Designing a minibinder for a DUF2271 protein

Lysine and arginine make an awkward surface to bind, because their long, flexible hydrocarbon stems end in positive charges that are comfortable in water. They dominate this site on a DUF2271 domain-containing protein from Oceanospirillaceae, the target of an 84-residue minibinder. All structures and outcomes here are computed predictions, and none has been tested by experiment.

Target sequence: MAKFIKSVVMVGLLSGSALLHADQVSISFELPQIAVAKYQRPFVAVWVEQKGQRKALDIVGVWYDDKKWLKDIRRWWRQAGRYDQELDGVTGATKPPGSYELIWDGKDKQGNDVSGEVTLYLEAVREHGNRTLLKQKINLGSGAKQSYELTAGDEIGPVRILVGDSKNAE

Starting binder: HHYGNLTPEQLRALEDEEERELRAFMNAAFEGLEAEFYREAAERGEPPDDEALDAFVEAREDEPYDAYRALMRALDRRIEELAQ

Here is the predicted structure of the unmutated complex.
């Protein structure tokens, strides 16, 4: 009894996989200059959620100065911070007003490529200031380039999200 | 050479304990809100809806956050008292 194995898939996968191994996501945003007497730098979190998962898929970055206050990044803490007591490789100090970019490699915490629809979140909170929560649904794994722009909130200026390309090319 | 009667190591230990207690409080608060939402949705025979959960939590989270800040002030006072 002869059993044949179809090897039809090789050409298409090699073409796509060799050129585009991951759907990198560039997140560019502004921390606005805020004219108040006693300015405090915001705590900022950027992370990814997927429908049907109670925990965030991955954390792109968290900027803080004191662990005690991390819970004030309310959605981030509910979806991510309370589950992860060590934030290795994704933390940094708070930043002054200015323009910033974070790169998500399109992988979950286990290093697996993510495909399908996910939601990218940005959250900023400033002591004696405001809280801004922004979100954008994006699609991964298609190989298509995507561009999104989010309207500013009180604590986060305009946001630009690029899927499939790195802003750091050159 | 210390914060009152505390060595730097003793102060760090008290601050770590404070962080653990604050973390446990807020974790329990969010778990409670989420459980309440899912219980009510199940009673209505409704599948989970992420946007409805978000709205439910956001409408109710100010109270736990007020209590959390009150707890933090009480724990800070306890550390100050031990330092004297």

Two binder helices face the site. On the first, Met26 rests against target Lys71, and Phe30 against target Trp77 and Arg78. On the second, Asp54, Glu61 and Asp62 form salt bridges with target arginines, while Tyr65 lies against target Lys71 and Arg74. Each new design is made from, and compared with, the working design, meaning the best so far.

What verdict would you give arginine 23 to glutamine, together with tyrosine 68 to leucine, for binding the target?

Prediction: Favourable; binding goes up. On the first helix, Arg23 touches target Trp77 and Gln85 and hydrogen bonds to the backbone of target Gly81 and Arg82, whereas Gln23 lies against target Lys71 and Trp77. On the second, Leu68 keeps the tyrosine's contact with target Lys71 but loses its hydrogen bond to the backbone of target Lys68. Binder Asp50 gains one to the backbone of target Gly52. Removing a positive charge plausibly suits this basic surface, though neither change is tested alone. Both carry forward.

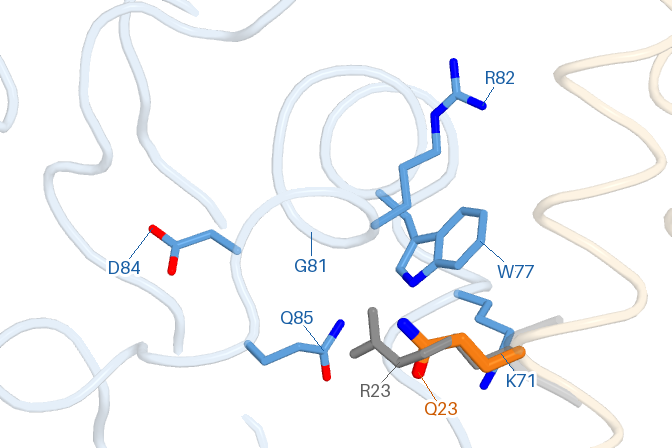
Arginine 23 to glutamine, with the old side chain gray, the new one orange and target residues, including Lys71, Trp77 and Arg82, blue. Here and below, any dashes link polar atoms that lie close in one sampled model; a bond that most other predictions lack is treated as absent in the text.

Does arginine 69 to histidine cost us anything in binding?

Prediction: No, it gains binding. Arg69, on the second helix, forms a salt bridge with target Asp72; His69 hydrogen bonds to that aspartate and nestles against it. Binder Asn27 also gains a hydrogen bond to target Trp77. A compact, mostly neutral ring probably satisfies the aspartate without bringing another positive charge among its basic neighbours. The change is kept.

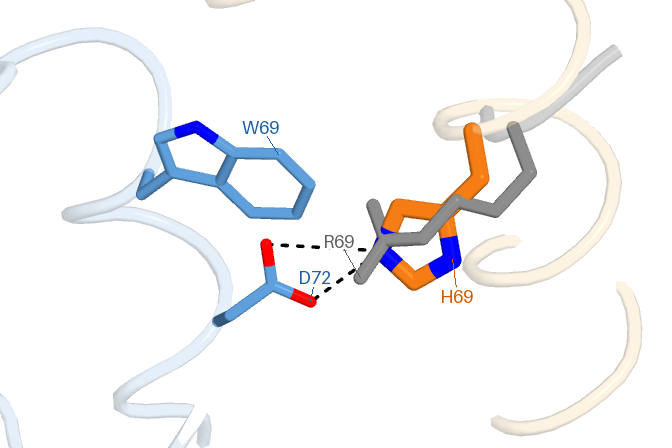
Arginine 69 to histidine, beside target Trp69 and Asp72.

Statement: alanine 41 to valine would impair recognition of the target. True?

Prediction: Not true; recognition stays steady. Neither side chain at this first-helix position makes lasting contact with the target, so the extra carbons seem to have nothing to engage. Alanine stays.

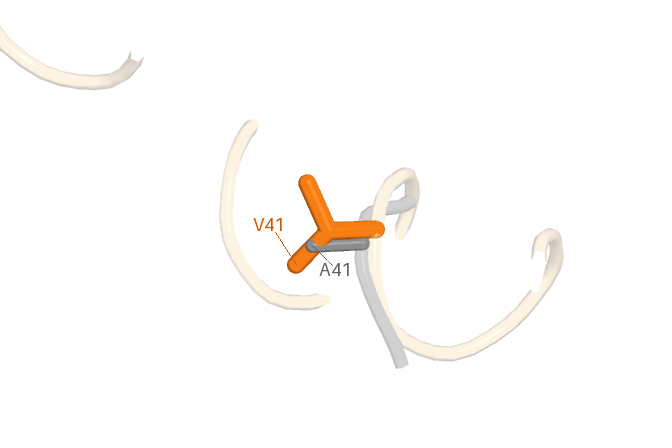
Alanine 41 to valine, with no target residue near enough to be drawn.

Is the variant with glutamate 19 to alanine and phenylalanine 30 to tyrosine a stronger binder than the working design?

Prediction: No, it is modelled as equivalent. Both positions are on the first helix. Ala19 still touches target Lys67 but gives up the salt bridge to target Lys71. Tyr30 keeps the ring against target Trp77 and Arg78 and adds a hydrogen bond to the backbone of target Arg74. Loss and gain may cancel, or both may be small. Neither change is kept.

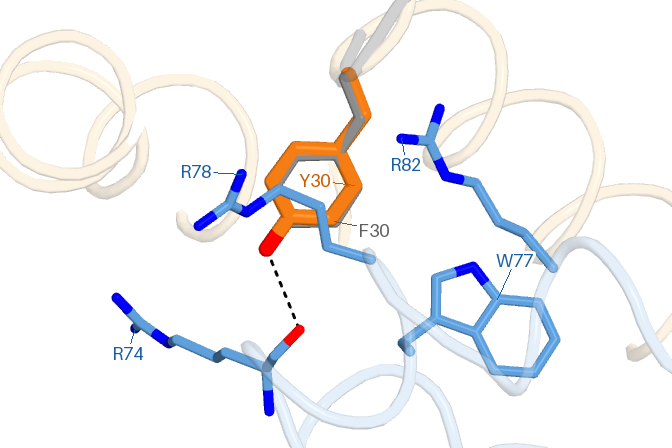
Phenylalanine 30 to tyrosine, among target Arg74, Trp77, Arg78 and Arg82.

If the binder carried aspartate 62 to glutamine and tyrosine 65 to aspartate, would its binding get stronger?

Prediction: No, it would be expected to weaken greatly. On the second helix, Gln62 trades a salt bridge with target Arg74 for a hydrogen bond. Tyr65 covers target Lys71, Asp72 and Arg74 and hydrogen bonds to that lysine's backbone; Asp65 retains only the arginine contact and puts a negative charge near target Asp72. Lost packing, repulsion and the missing salt bridge could all contribute. The pair is dropped.

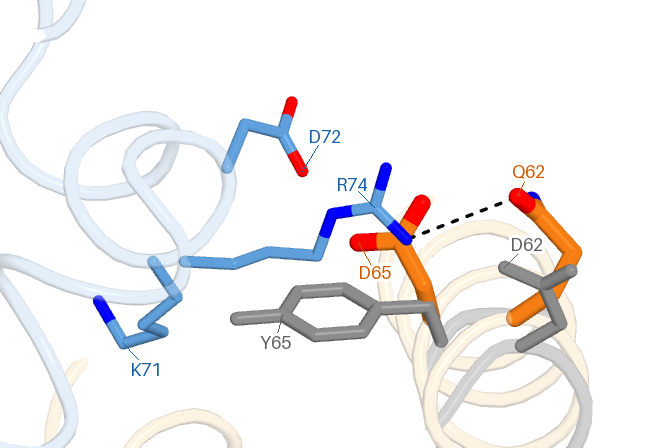
Tyrosine 65 to aspartate and aspartate 62 to glutamine, facing target Lys71, Asp72 and Arg74.

What verdict would you give asparagine 27 to histidine with tyrosine 38 to leucine?

Prediction: Neutral; binding is flat. Along the first helix, His27 still meets target Arg82 but loses the hydrogen bond to target Trp77, and Leu38 gives up a glancing touch on target Arg54. New packing, including binder Met26 against target Trp77, may compensate. The working design stands.

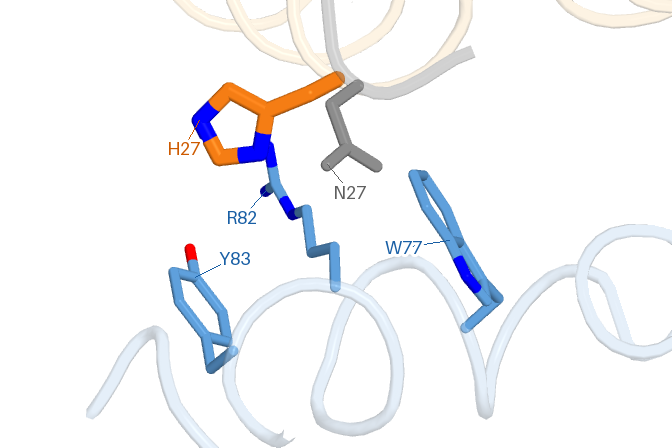
Asparagine 27 to histidine, near target Trp77, Arg82 and Tyr83.

Does asparagine 27 to threonine, with glutamate 31 to leucine, cost us anything in binding?

Prediction: No cost; binding holds. Thr27 only grazes target Trp77 and Arg82, and position 31, a helical turn away, skims that arginine before and after. Binder Glu58 gains a salt bridge with target Arg75. The hydrogen bond from binder Asn27 again looks dispensable, but neither change carries forward.

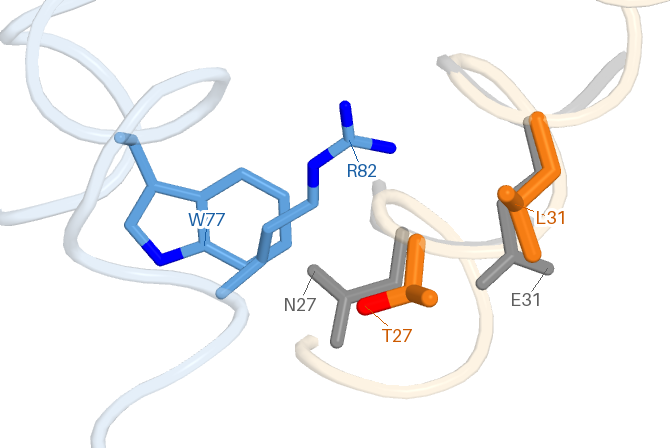
Asparagine 27 to threonine and glutamate 31 to leucine, with target Trp77 and Arg82.

Statement: glutamate 34 to aspartate plus aspartate 76 to arginine would impair recognition. True?

Prediction: Not true; recognition stays steady. Glu34, on the first helix, pairs with target Arg54, Arg78 and Arg82, while the shorter aspartate reaches only the last. On the second helix, Arg76 replaces a salt bridge to target Lys68 with a like charge. The contacts do not explain why this is tolerated. Neither change is kept.

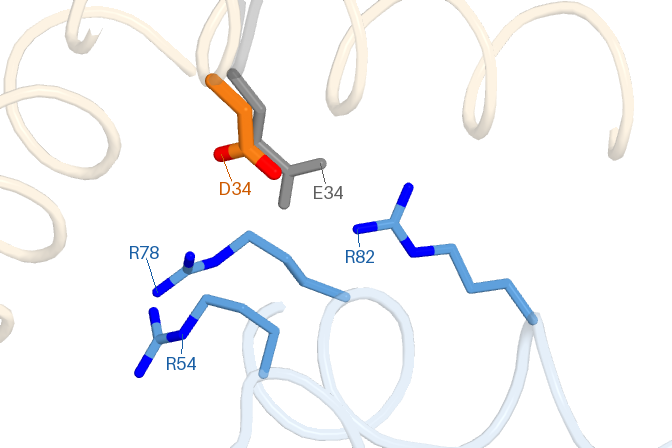
Glutamate 34 to aspartate, with target Arg54, Arg78 and Arg82.

Is the variant with glutamate 18 to asparagine and phenylalanine 30 to tryptophan a stronger binder than the working design?

Prediction: Yes, it is modelled as stronger. On the first helix, Glu18 only brushes target Lys68, and Asn18 has no steady partner. Phe30 lies against target Trp77 and Arg78, whereas Trp30 lies against target Arg74 and Arg78. Binder Glu61 gains a salt bridge with target Arg131. A broad, electron-rich indole generally suits arginine, which may explain the gain, although the changes are not separated. Both join the working design.

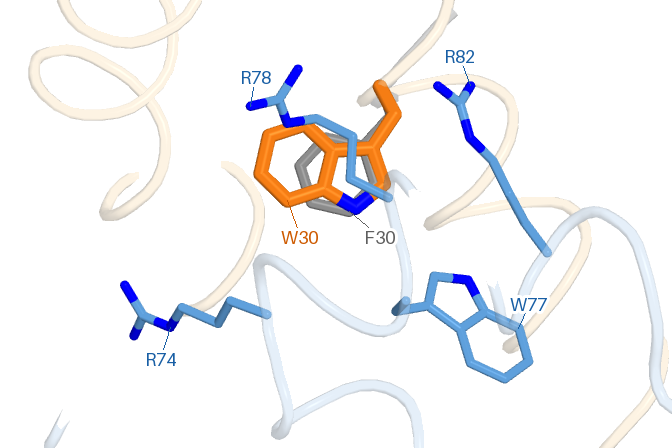
Phenylalanine 30 to tryptophan, among target Arg74, Trp77, Arg78 and Arg82.

If the binder carried glutamate 19 to serine and leucine 53 to phenylalanine, would its binding get stronger?

Prediction: No, it would be expected to weaken sharply. Ser19 loses the contact with target Lys67 and the salt bridge with target Lys71. Position 53, on the second helix, hardly reaches target Arg78 with either side chain. Binder Gln23 and Asn27 switch from target Trp77 to target Arg82, and binder Met26 leaves target Lys71. Since alanine at 19 is tolerated in an earlier pairing, the lost bridge alone is an unconvincing cause; the bulkier Phe53 or the wider rearrangement may matter. Both changes are discarded.

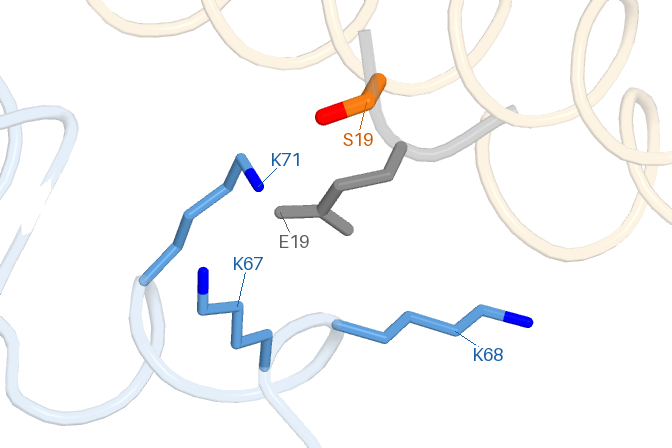
Glutamate 19 to serine, near target Lys67, Lys68 and Lys71.

What verdict would you give tyrosine 38 to arginine with aspartate 54 to lysine?

Prediction: Unfavourable; binding goes down. Asp54 forms salt bridges with target Arg75 and Arg78, while Lys54 instead hydrogen bonds to the backbone of target Gln53. Arg38 puts a positive charge beside target Arg54, which the tyrosine merely brushes. Either added charge could be unwelcome among these arginines. The working design is unchanged.

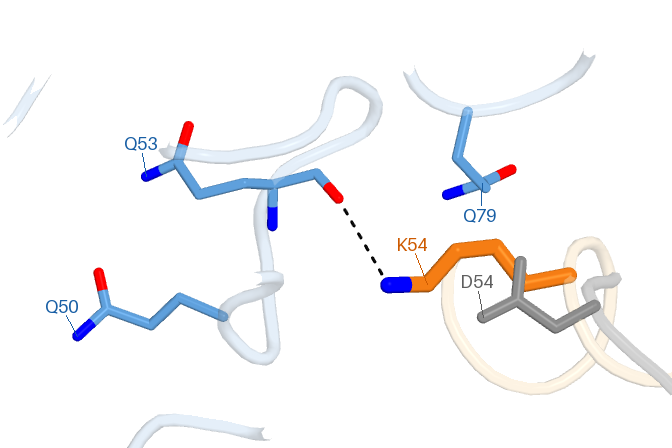
Aspartate 54 to lysine, with the old binder laid onto the new pose, near target Gln50, Gln53 and Gln79.

Does valine 57 to tyrosine cost us anything in binding?

Prediction: Yes, binding weakens. Both side chains lean on target Arg78 from the second helix, but with tyrosine, binder Glu19, Met26 and Asn27 lose their respective contacts with target Lys67, Lys71 and Trp77. Binder Asp54 also comes near the like charge of target Glu49. The larger ring probably nudges the binder out of place. Valine stays.

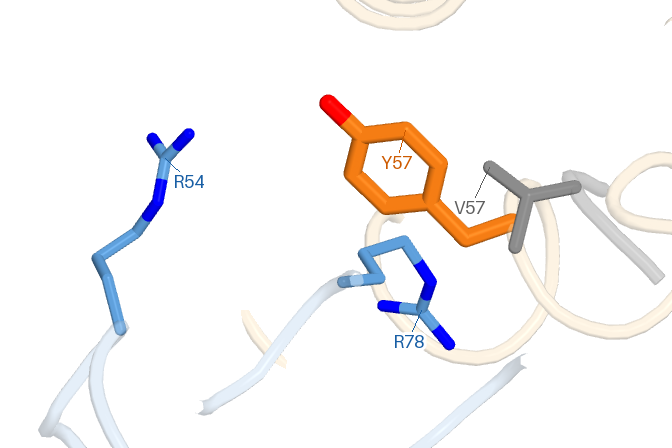
Valine 57 to tyrosine, beside target Arg54 and Arg78.

Statement: tryptophan 30 to methionine plus methionine 72 to tryptophan would impair recognition. True?

Prediction: True, recognition would be impaired. Met30 touches target Trp77 in place of target Arg74 and Arg78, and binder Glu61 loses its bridge to target Arg131. On the second helix, Trp72 meets target Lys68 and Trp69 just as methionine does. Losing the ring at 30 seems the likelier cause, though bulk at 72 may contribute. Neither change is kept.

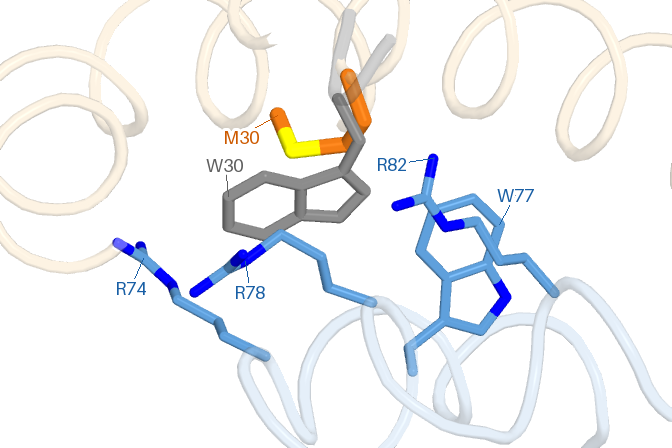
Tryptophan 30 to methionine, among target Arg74, Trp77, Arg78 and Arg82.

Is the variant with glutamate 31 to phenylalanine and aspartate 50 to glutamate a stronger binder than the working design?

Prediction: No, it is modelled as equivalent. Phe31 turns a faint touch on target Arg82 into packing against that residue and target Tyr83. Glu50, on the second helix, keeps the hydrogen bond to the backbone of target Gly52 and adds contact with target Lys51. These extra loop contacts bring no evident benefit, and the pair is left behind.

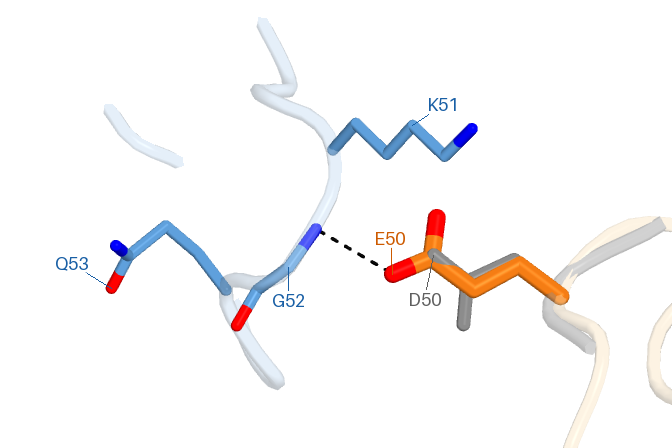
Aspartate 50 to glutamate, beside target Lys51, Gly52 and Gln53.

If the binder carried glutamine 23 to phenylalanine and methionine 26 to glutamate, would its binding get stronger?

Prediction: No, it would be expected to become much weaker. Position 23 moves from target Trp77 to target Arg82 and Tyr83. Glu26 abandons methionine's partner, target Lys71, to hydrogen bond with target Trp77 and lie against it and target Arg82. Binder Glu19 loses its hold on target Lys67 and Lys71. The first helix appears to shift away from these lysines, and either change could be responsible. Both are dropped.

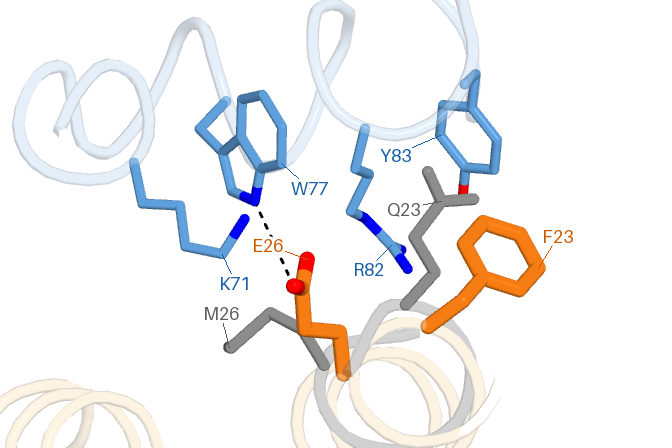
Methionine 26 to glutamate and glutamine 23 to phenylalanine, with the old binder laid onto the new pose, near target Lys71, Trp77, Arg82 and Tyr83.

The best design overall carries glutamate 18 to asparagine, arginine 23 to glutamine, phenylalanine 30 to tryptophan, tyrosine 68 to leucine and arginine 69 to histidine. It is predicted to bind far better than the starting binder, with a confidently modelled interface.

Final binder: HHYGNLTPEQLRALEDENERELQAFMNAAWEGLEAEFYREAAERGEPPDDEALDAFVEAREDEPYDALHALMRALDRRIEELAQ

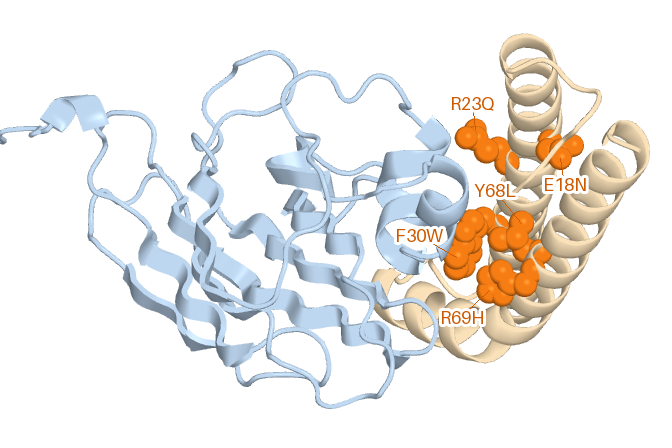
The whole final complex, with the target pale blue, the binder pale orange and side chains that differ from the start as orange spheres.

The predictions favour a binder that covers the stems of the target's basic residues and pairs their tips with acids. The covering comes from aromatic rings at binder positions 30 and 65, with tryptophan against target Arg74 and Arg78 and tyrosine across target Lys71, Asp72 and Arg74. Binder Met26 and Leu68 add nonpolar contact with target Lys71, and compact Val57 with target Arg78. Acids at binder positions 54, 61 and 62 meet the target's arginines, and binder Glu19 meets target Lys71. Neutral polar residues are favoured over arginine at binder positions 23 and 69, although only histidine 69 shows its benefit in isolation.

The predictions disfavour tyrosine at binder position 57 and, on the evidence of paired changes, designs with positive charges at 38 and 54, acids in place of the packing residues at 26 and 65, no ring at 30, or serine 19 with phenylalanine 53. Binder positions 27, 31, 34, 41, 50 and 76 tolerate the changes tried. New contacts around target Arg82 appear to be a poor trade whenever the first helix loses its hold on target Lys71.